Minibinder changes against a Bacteroidota DNA-binding protein

The target was a DNA-binding protein from unclassified Bacteroidota, possibly a single domain of it.

Target sequence: MNEYIIPFKGLKDGEHDFDYVLDKSFLKNFDNSDVKDVNMSVAVKLIKNNRLLEFIFHLKGNVVVECDRCLDDISLPINYKSTTIAKTENVEDIQEDDIIYLSPTDSKIDISQIIYENIIFSIPLKRVHPVKNGKSQCNPEMLKKLNKYLIENTNEKPDPRWNELIKMLNN

Starting binder sequence: MRRFEDFIRRNFPDPSSRRFLLRYVRYMDRNGLPPFVLAFILALALEEPDLNDPRVRDRYYALAREGRNPGGPVYQRARRRLQ

The two are predicted to dock like this:
Amino acid sequence: MNEYIIPFKGLKDGEHDFDYVLDKSFLKNFDNSDVKDVNMSVAVKLIKNNRLLEFIFHLKGNVVVECDRCLDDISLPINYKSTTIAKTENVEDIQEDDIIYLSPTDSKIDISQIIYENIIFSIPLKRVHPVKNGKSQCNPEMLKKLNKYLIENTNEKPDPRWNELIKMLNN
Amino acid sequence: MRRFEDFIRRNFPDPSSRRFLLRYVRYMDRNGLPPFVLAFILALALEEPDLNDPRVRDRYYALAREGRNPGGPVYQRARRRLQ
């Protein structure tokens, strides 16, 4: 659906509010098998001026994921905030963390991928029902795929930037 | 953590990849992944040709999930490679 496309060129400078209610249908636009359901509100405040767009996101609600141990569903409460800057000029990249660069000809922006990634980063990596004995199990097929990827991508390659990573660990 | 962020800023010139990786390493850090696992996954990212593909990004999400598991392949390969 096009409700996540913001036609920012037609908006006056200043603050604009967009509110969304997400359910399972939102997830159908993405190829993620890990999140089974969402029920959340997403409040987006857009602060527009001539040089940039500032998107302030607040995601609040619940996501349904599979428990790592018992494979039954669990509902995790989510309260997540983030800010994304969208701008047209290539400014010093060391200044900003969450920046999307726009073409000077862009008149609209689809924020659905930003919302999706905010959902993903809002979910804690530990996903177990509280307490109780049991074994933690990863999906065996996912482990096979990750192991194959690691074998094919961890063969020796001469990249001097490896040395910098090693130095960071030692100091 | 700042050293990892500086490494990303210096070594990933594509703004979209850089944005993803900065958010990603902070995600791993706040979820308690040890620094040598963070370093290992960043080393994989240096050789990743399609880091802007959403399906590749989903794979990196899975790497972070598995990297919390000390008995798993991500953690063990990171340990062998960087320790």
């Amino acid at each position: 659906m096009n409700e996540y496309i913001i036609p920012f060129k037609g908006l006056k400078d200043g603050e604009h509010d967009f509110d969304y209610v997400l359910d399972k249908s939102f997830l159908k636009n993405f190829d993620n098998s890990d999140v089974k359901d969402v029920n959340m509100s997403v409040a987006v405040k857009l602060i527009k001026n001539n040089r940039l767009l500032e998107f302030i996101f607040h995601l609040k609600g619940n996501v349904v994921v599979e428990c790592d141990r018992c494979l039954d569903d669990i509902s995790l409460p989510i309260n997540y905030k983030s800010t994304t800057i969208a701008k047209t000029e290539n400014v010093e990249d060391i200044q900003e963390d969450d920046i999307i660069y726009l073409s000077p000809t862009d008149s609209k922006i689809d924020i659905s991928q930003i919302i999706y990634e905010n959902i993903i980063f809002s979910i804690p990596l530990k996903r177990v029902h509280p307490v109780k004995n049991g074994k933690s199990q990863c999906n065996p097929e996912m482990l096979k795929k990750l192991n194959k990827y690691l074998i094919e991508n961890t063969n020796e390659k001469p990249d001097p930037r490896w040395n910098e990573l090693i130095k960071m660990l030692n100091n | 953590m700042r050293r990892f962020e500086d490494f990303i800023r210096r070594n990933f010139p594509d703004p979209s990849s850089r944005r993803f990786l900065l958010r990603y390493v902070r995600y791993m850090d706040r979820n308690g992944l040890p620094p040598f696992v963070l370093a290992f996954i960043l080393a994989l990212a240096l050789e990743e040709p399609d880091l802007n593909d959403p399906r590749v990004r989903d794979r990196y999400y899975a790497l972070a999930r598995e990297g919390r598991n000390p008995g798993g392949p991500v953690y063990q390969r990171a340990r062998r490679r960087l320790q």

All structures and outcomes here were computed by prediction, and none was measured.

The first mutant combined Phe4Met, Arg9Lys, Leu44Met and Glu48Phe in the binder and was predicted to be strongly deleterious. The original residues had, respectively, rested against the target's Met168, formed a salt bridge with Asp97, touched Thr154 and hydrogen-bonded to Tyr149. The mutant could not be placed reliably, leaving its contacts unknown.

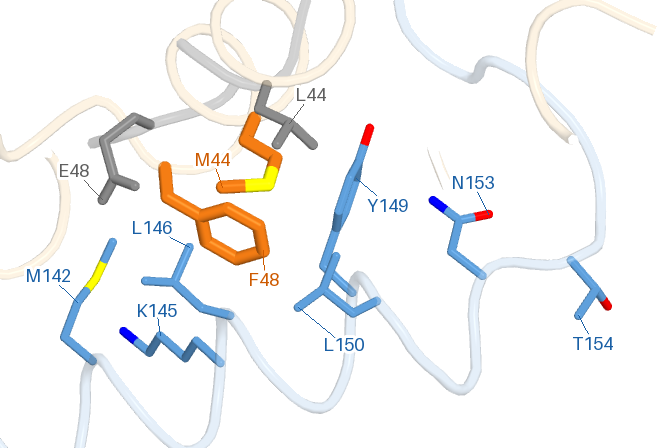
Leu44Met and Glu48Phe near target Tyr149, Leu150 and Thr154, with old side chains gray, new ones orange and target residues blue. The close-ups each come from a single predicted structure, whose polar contacts are dashed; the text goes by what most predictions agree on, which may be fewer bonds.

Arg9Tyr, Tyr24Phe, Phe40Leu and Ala64Glu together were also predicted to be strongly deleterious. Tyrosine could not reproduce the salt bridge to the target's Asp97, and glutamate put a charge where alanine had met the target's nonpolar Leu125. Either might have hurt, but no dependable complex emerged to show it.

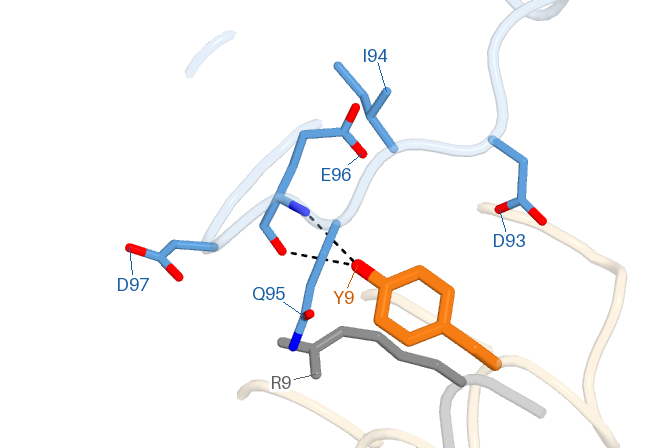
Arg9Tyr beside target Glu96 and Asp97.

A strongly deleterious prediction followed for Phe7Asn with Glu48Phe. In the binder's first helix, Phe7 had lain against the target's Arg161, Glu164, Leu165 and Met168, a surface that a small polar asparagine would probably cover poorly. The binding mode was uncertain, and Glu48Phe, shared with the first mutant, could also have been responsible.

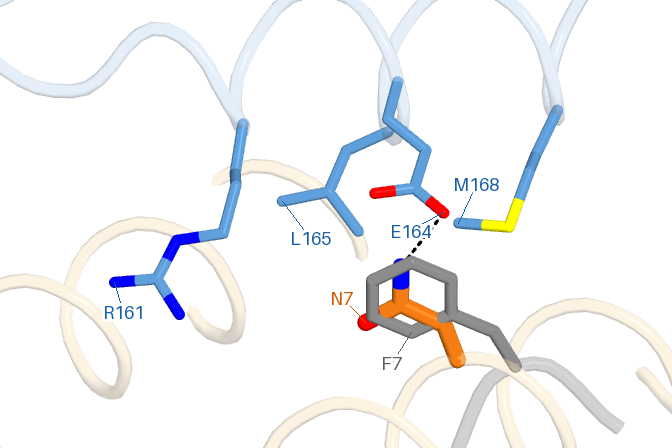
Phe7Asn with target Arg161, Glu164, Leu165 and Met168.

Phe4Leu, Arg23Gln, Pro54Leu and Leu82Ile were jointly predicted to be highly deleterious. Glutamine lacked the charge that had paired binder Arg23 with the target's Asp98, and Leu82 had fitted against the target's Trp162, Ile166 and Leu169. With no trustworthy placement, the cause stayed open. The starting design remained the current lead.

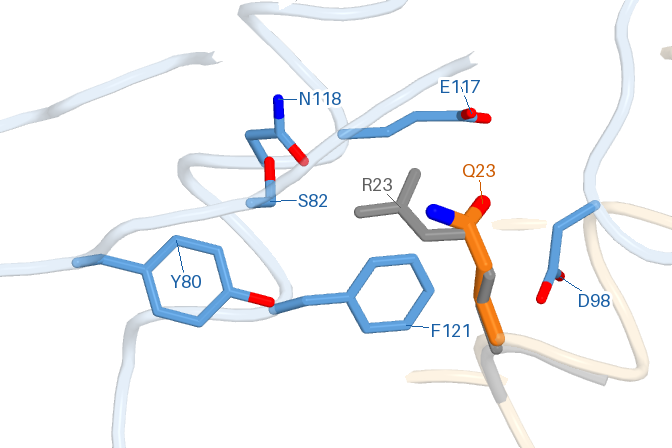
Arg23Gln near target Asp98, Asn118 and Phe121.

Tyr61Phe alone was predicted to be beneficial and became the current lead. In the fourth helix, the tyrosine had touched the target's Ile120 and Arg127 and hydrogen-bonded to the latter. Without the hydroxyl, the ring lay against target Ile120 and Phe121, suggesting that nonpolar packing suited this spot better than the hydrogen bond. Binder Arg23 also gained a salt bridge to target Glu117.

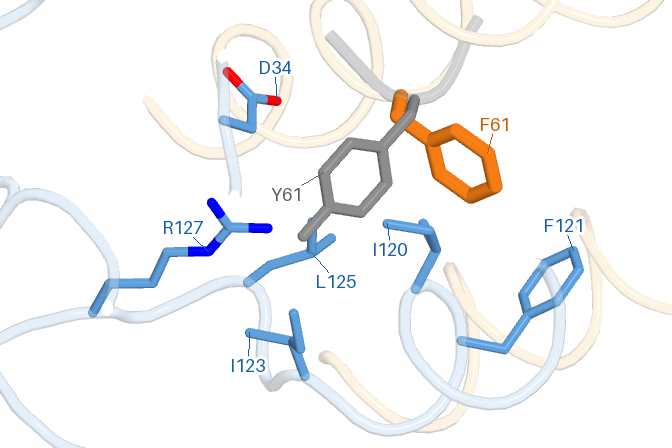
Tyr61Phe among target Ile120, Phe121 and Arg127.

For Arg65Lys, the prediction was deleterious. Lysine kept the salt bridge to the target's Asp34 and added another to its Asp68, but lost contact with Leu125 and stayed near the positive Arg127. Elsewhere, binder Arg19 and Arg23 lost their salt bridges to target Glu117, which may have outweighed the local gain.

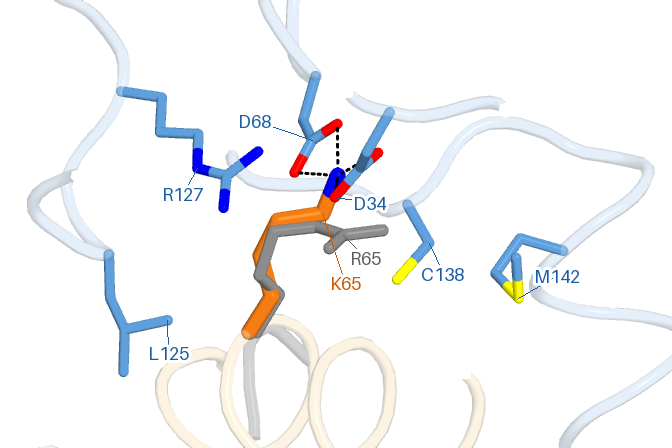
Arg65Lys with target Asp34, Asp68, Leu125 and Arg127.

Pairing Tyr27Leu with Leu46Met was predicted to be deleterious. Tyr27, in the second helix, had covered the target's Phe121 and Leu125 while hydrogen-bonding to the backbone of Ile123. Leucine only grazed Phe121. Since methionine kept the contact between position 46 and target Arg161, losing the tyrosine's ring and hydroxyl seemed the likelier cause.

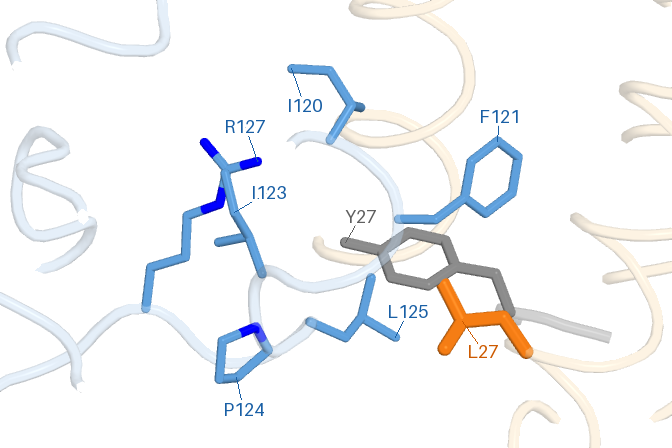
Tyr27Leu facing target Phe121, Ile123 and Leu125.

Arg30Gln with Leu63Arg was likewise predicted to be deleterious. Arg30 had hydrogen-bonded to the backbone of the target's Phe121, and Leu63 had leaned on its Leu146. Neither replacement held a lasting contact. Glutamine may have been too short, and arginine too polar for a leucine partner.

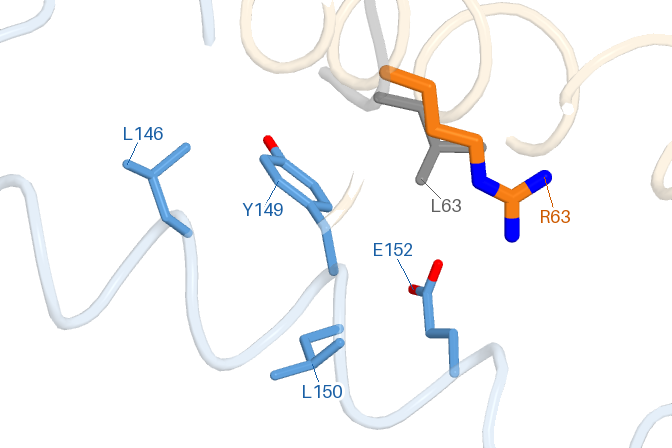
Leu63Arg near target Leu146, Tyr149 and Leu150.

The single change Arg18Phe was predicted to be strongly deleterious. Arg18 had only brushed the target's Tyr101, yet the mutant had no reliable position on the target. The contacts did not explain so large an effect.

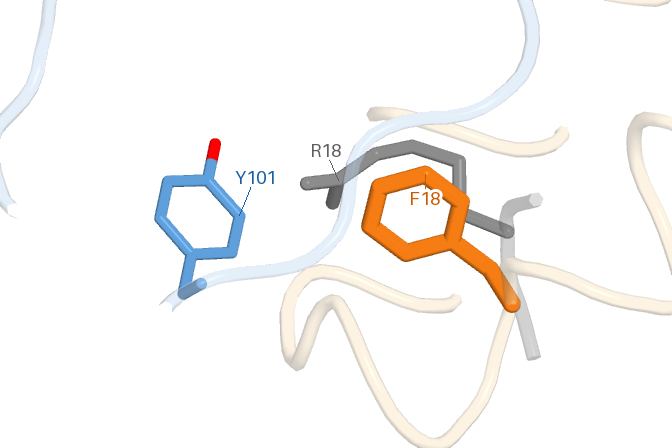
Arg18Phe beside target Tyr101.

The mutant carrying Phe20His and Ala62Gly drew a deleterious prediction. Histidine still met the target's Phe121, but glycine gave up the alanine's contacts with target Met142 and Leu146. Glycine also tends to loosen helices, which may have contributed, although the two changes were not separated.

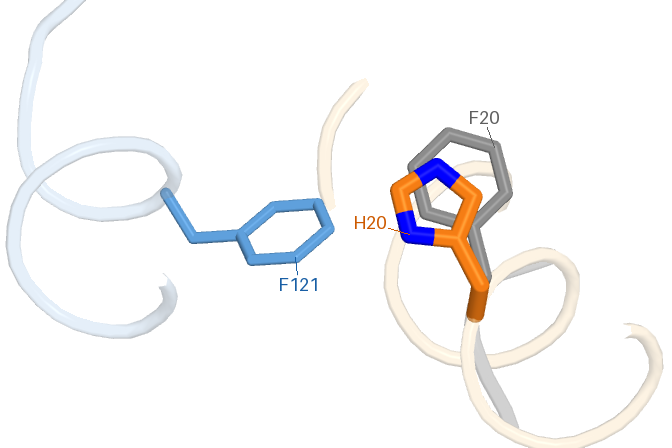
Phe20His against target Phe121.

Tyr24Leu, Phe40Gly, Arg65Lys and Arg68Ile together were predicted to be beneficial, and all passed into the current lead. Leu24, like the tyrosine, hardly reached the target's Phe121, while Gly40 gave up packing against its Leu150 and Trp162. Lys65 paired with target Asp68, and Ile68 preserved the contacts with target Leu125 and Lys126. Removing a positive charge beside that lysine may have helped, as may a new hydrogen bond from binder Tyr27 to the backbone of target Ile120. Arg65Lys had been unfavorable alone, so it either depended on its companions or was outweighed by them.

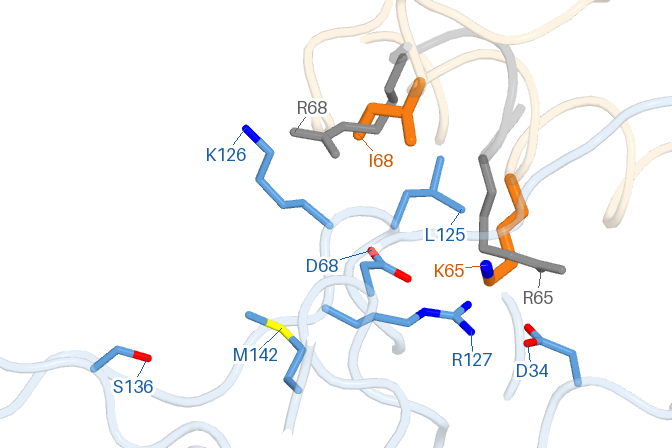
Arg65Lys and Arg68Ile near target Asp34, Asp68, Leu125, Lys126 and Arg127.

Arg55Ala with Glu66Asp was predicted to be beneficial, and both were carried forward. Arg55 had just grazed the target's Asp31, alanine made no persistent contact, and neither acid at position 66 engaged the target steadily. The contacts offered no reason for the gain.

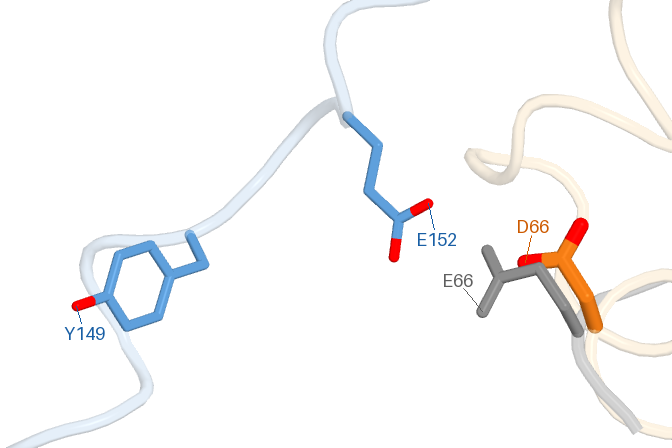
Glu66Asp near target Tyr149 and Glu152.

Combining Ala64Gly and Leu82Ile gave a strongly deleterious prediction. Position 64 only skimmed the target's Leu125 before and after, while isoleucine largely lost the leucine's hold on target Leu169. Binder Glu47 also came near the like-charged target Asp159. Both new residues favor helices less than the old ones, which might account for the size of the loss.

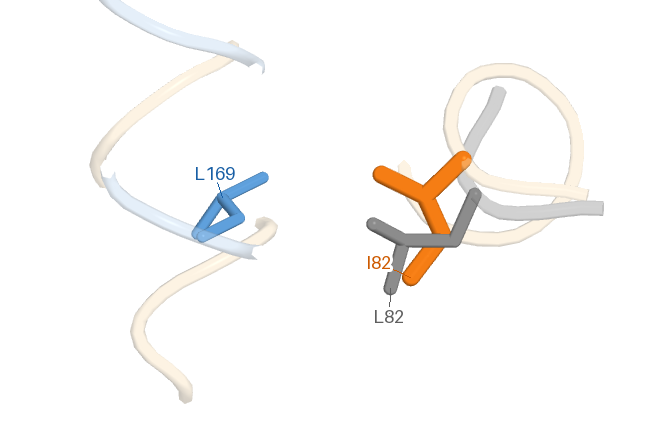
Leu82Ile beside target Leu169, with the old binder overlaid on the new pose.

Leu44Phe plus Lys65Glu was predicted to be highly deleterious. Position 44 made no stable contact either way. Glutamate at 65 gained a salt bridge to the target's Arg127, but sat close to its Asp34 and Asp68, the latter formerly the lysine's partner. Repulsion from these acids was a plausible cause.

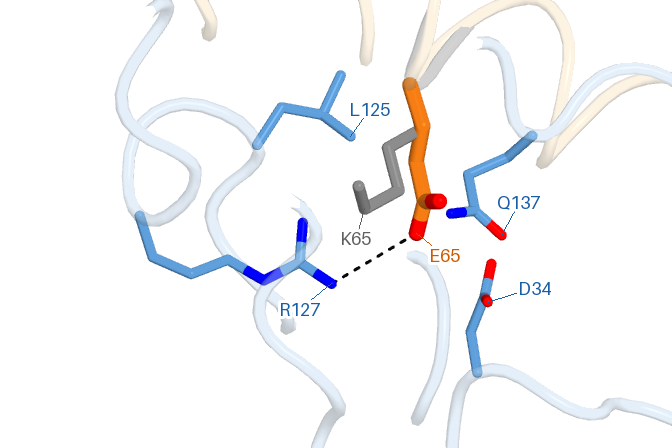
Lys65Glu among target Asp34, Leu125 and Arg127, with the old binder overlaid on the new pose.

Arg30Ile, Leu44Ala, Ala78Val and Arg81Phe made up a mutant predicted to be strongly deleterious. Isoleucine could not supply the arginine's hydrogen bond to the backbone of target Phe121. Phe81 merely kept an existing contact with target Trp162, Val78 scarcely reached it, and position 44 stayed disengaged. As with Arg30Gln, the lost hydrogen bond was a suspect, though it was not isolated.

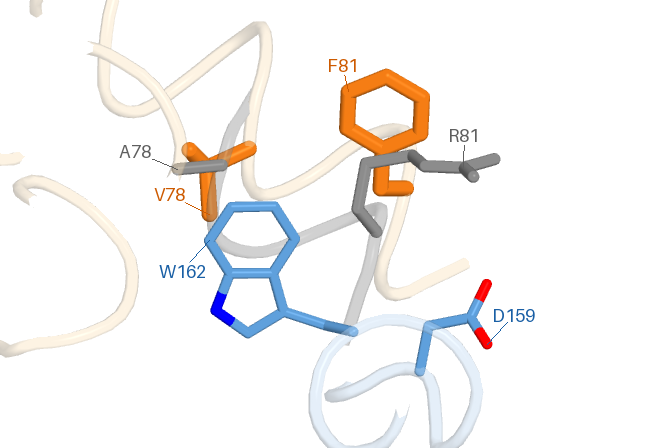
Arg81Phe and Ala78Val near target Asp159 and Trp162, with the old binder overlaid on the new pose.

Phe4Leu with Pro35Asp was predicted to be beneficial and became the current lead. Leucine touched the target's Leu165 and Met168 only lightly, where phenylalanine had rested on Met168, and position 35 stayed at the fringe of target Leu169. Farther away, binder Arg59 and Asp66 gained packing against target Tyr149 and Leu146. The benefit may therefore have been indirect.

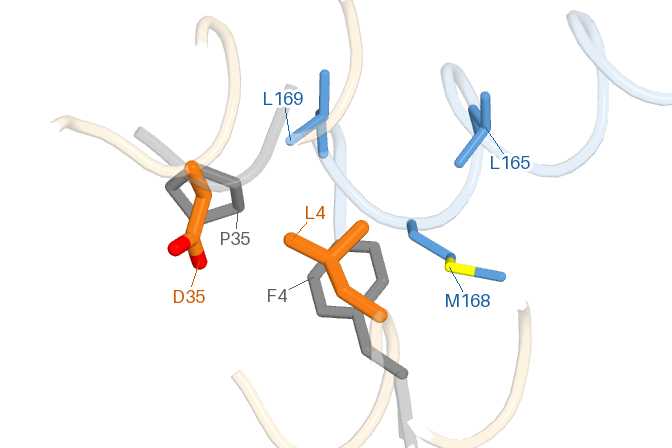
Phe4Leu and Pro35Asp with target Leu165, Met168 and Leu169.

The prediction for Phe7Leu, Leu22Phe, Arg23Met and Phe61Thr together was strongly deleterious. Leu7 lost the phenylalanine's broad contact with the target helix around Leu165. Met23 still touched target Phe121 but lacked the salt bridge to Asp98 and the hydrogen bond to Asn118. Phe22 stayed on target Asp97, and Thr61 on Ile120 and Phe121. The binder shifted and its first helix shed further contacts, consistent with positions 7 and 23 acting as anchors.

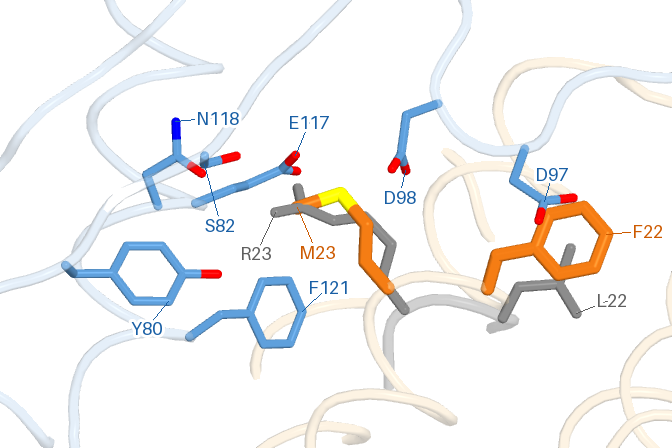
Arg23Met and Leu22Phe near target Asp97, Asp98, Asn118 and Phe121.

Pro15Gln with Leu44Tyr was predicted to be deleterious. Glutamine kept the contact with the target's Tyr101, while position 44 moved from target Leu150 to Thr154. Trading a nonpolar partner for a more polar one may have been costly, as may losing the proline's rigidity.

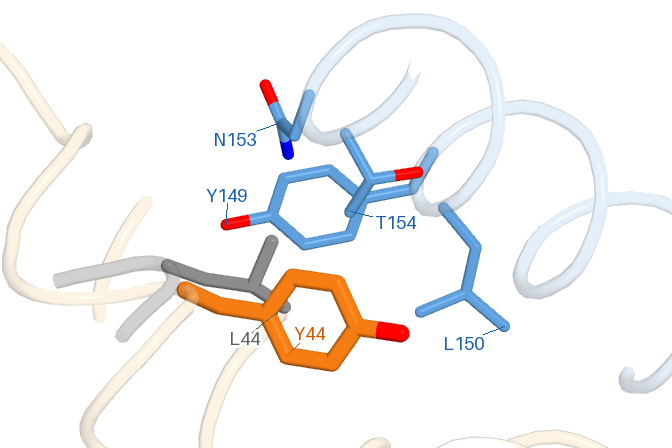
Leu44Tyr beside target Leu150 and Thr154.

The best design overall carried Phe4Leu, Tyr24Leu, Pro35Asp, Phe40Gly, Arg55Ala, Tyr61Phe, Arg65Lys, Glu66Asp and Arg68Ile. It was predicted to be far better than the start, with a confidently modelled interface.

Final binder sequence: MRRLEDFIRRNFPDPSSRRFLLRLVRYMDRNGLPDFVLAGILALALEEPDLNDPAVRDRYFALAKDGINPGGPVYQRARRRLQ

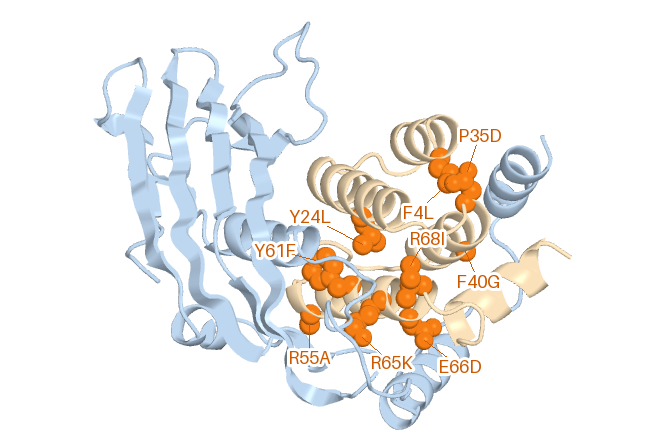
The final complex, with the target pale blue, the binder pale orange and side chains that differ from the start as orange spheres.

The predictions favored a binder that covered two nonpolar areas of this target. At the target's Ile120, Phe121 and Leu125, they favored phenylalanine over tyrosine at binder position 61, the only gain traced to a single change. They also favored keeping Tyr27 and Arg30, which hydrogen-bonded to the target backbone there. Along the target's Trp162, Leu165, Met168 and Leu169, the preferred designs kept a large ring at binder position 7 and leucine at 82, supported by Phe36, Ala39 and Leu42.

Around these areas, the predictions favored positive side chains facing the target's acids: binder Arg9 and Arg26 at Asp97, Arg19 and Arg23 at Asp98, Arg10 at Glu164, Arg57 at Glu117, and a basic residue at 65 near Asp34 and Asp68. They disfavored phenylalanine at binder position 18. They also went against mutants with an acid at 65, glycine at 62 or 64, smaller residues at 7 or 27, or no arginine at 23 or 30, although each of those changes was only ever seen in combination.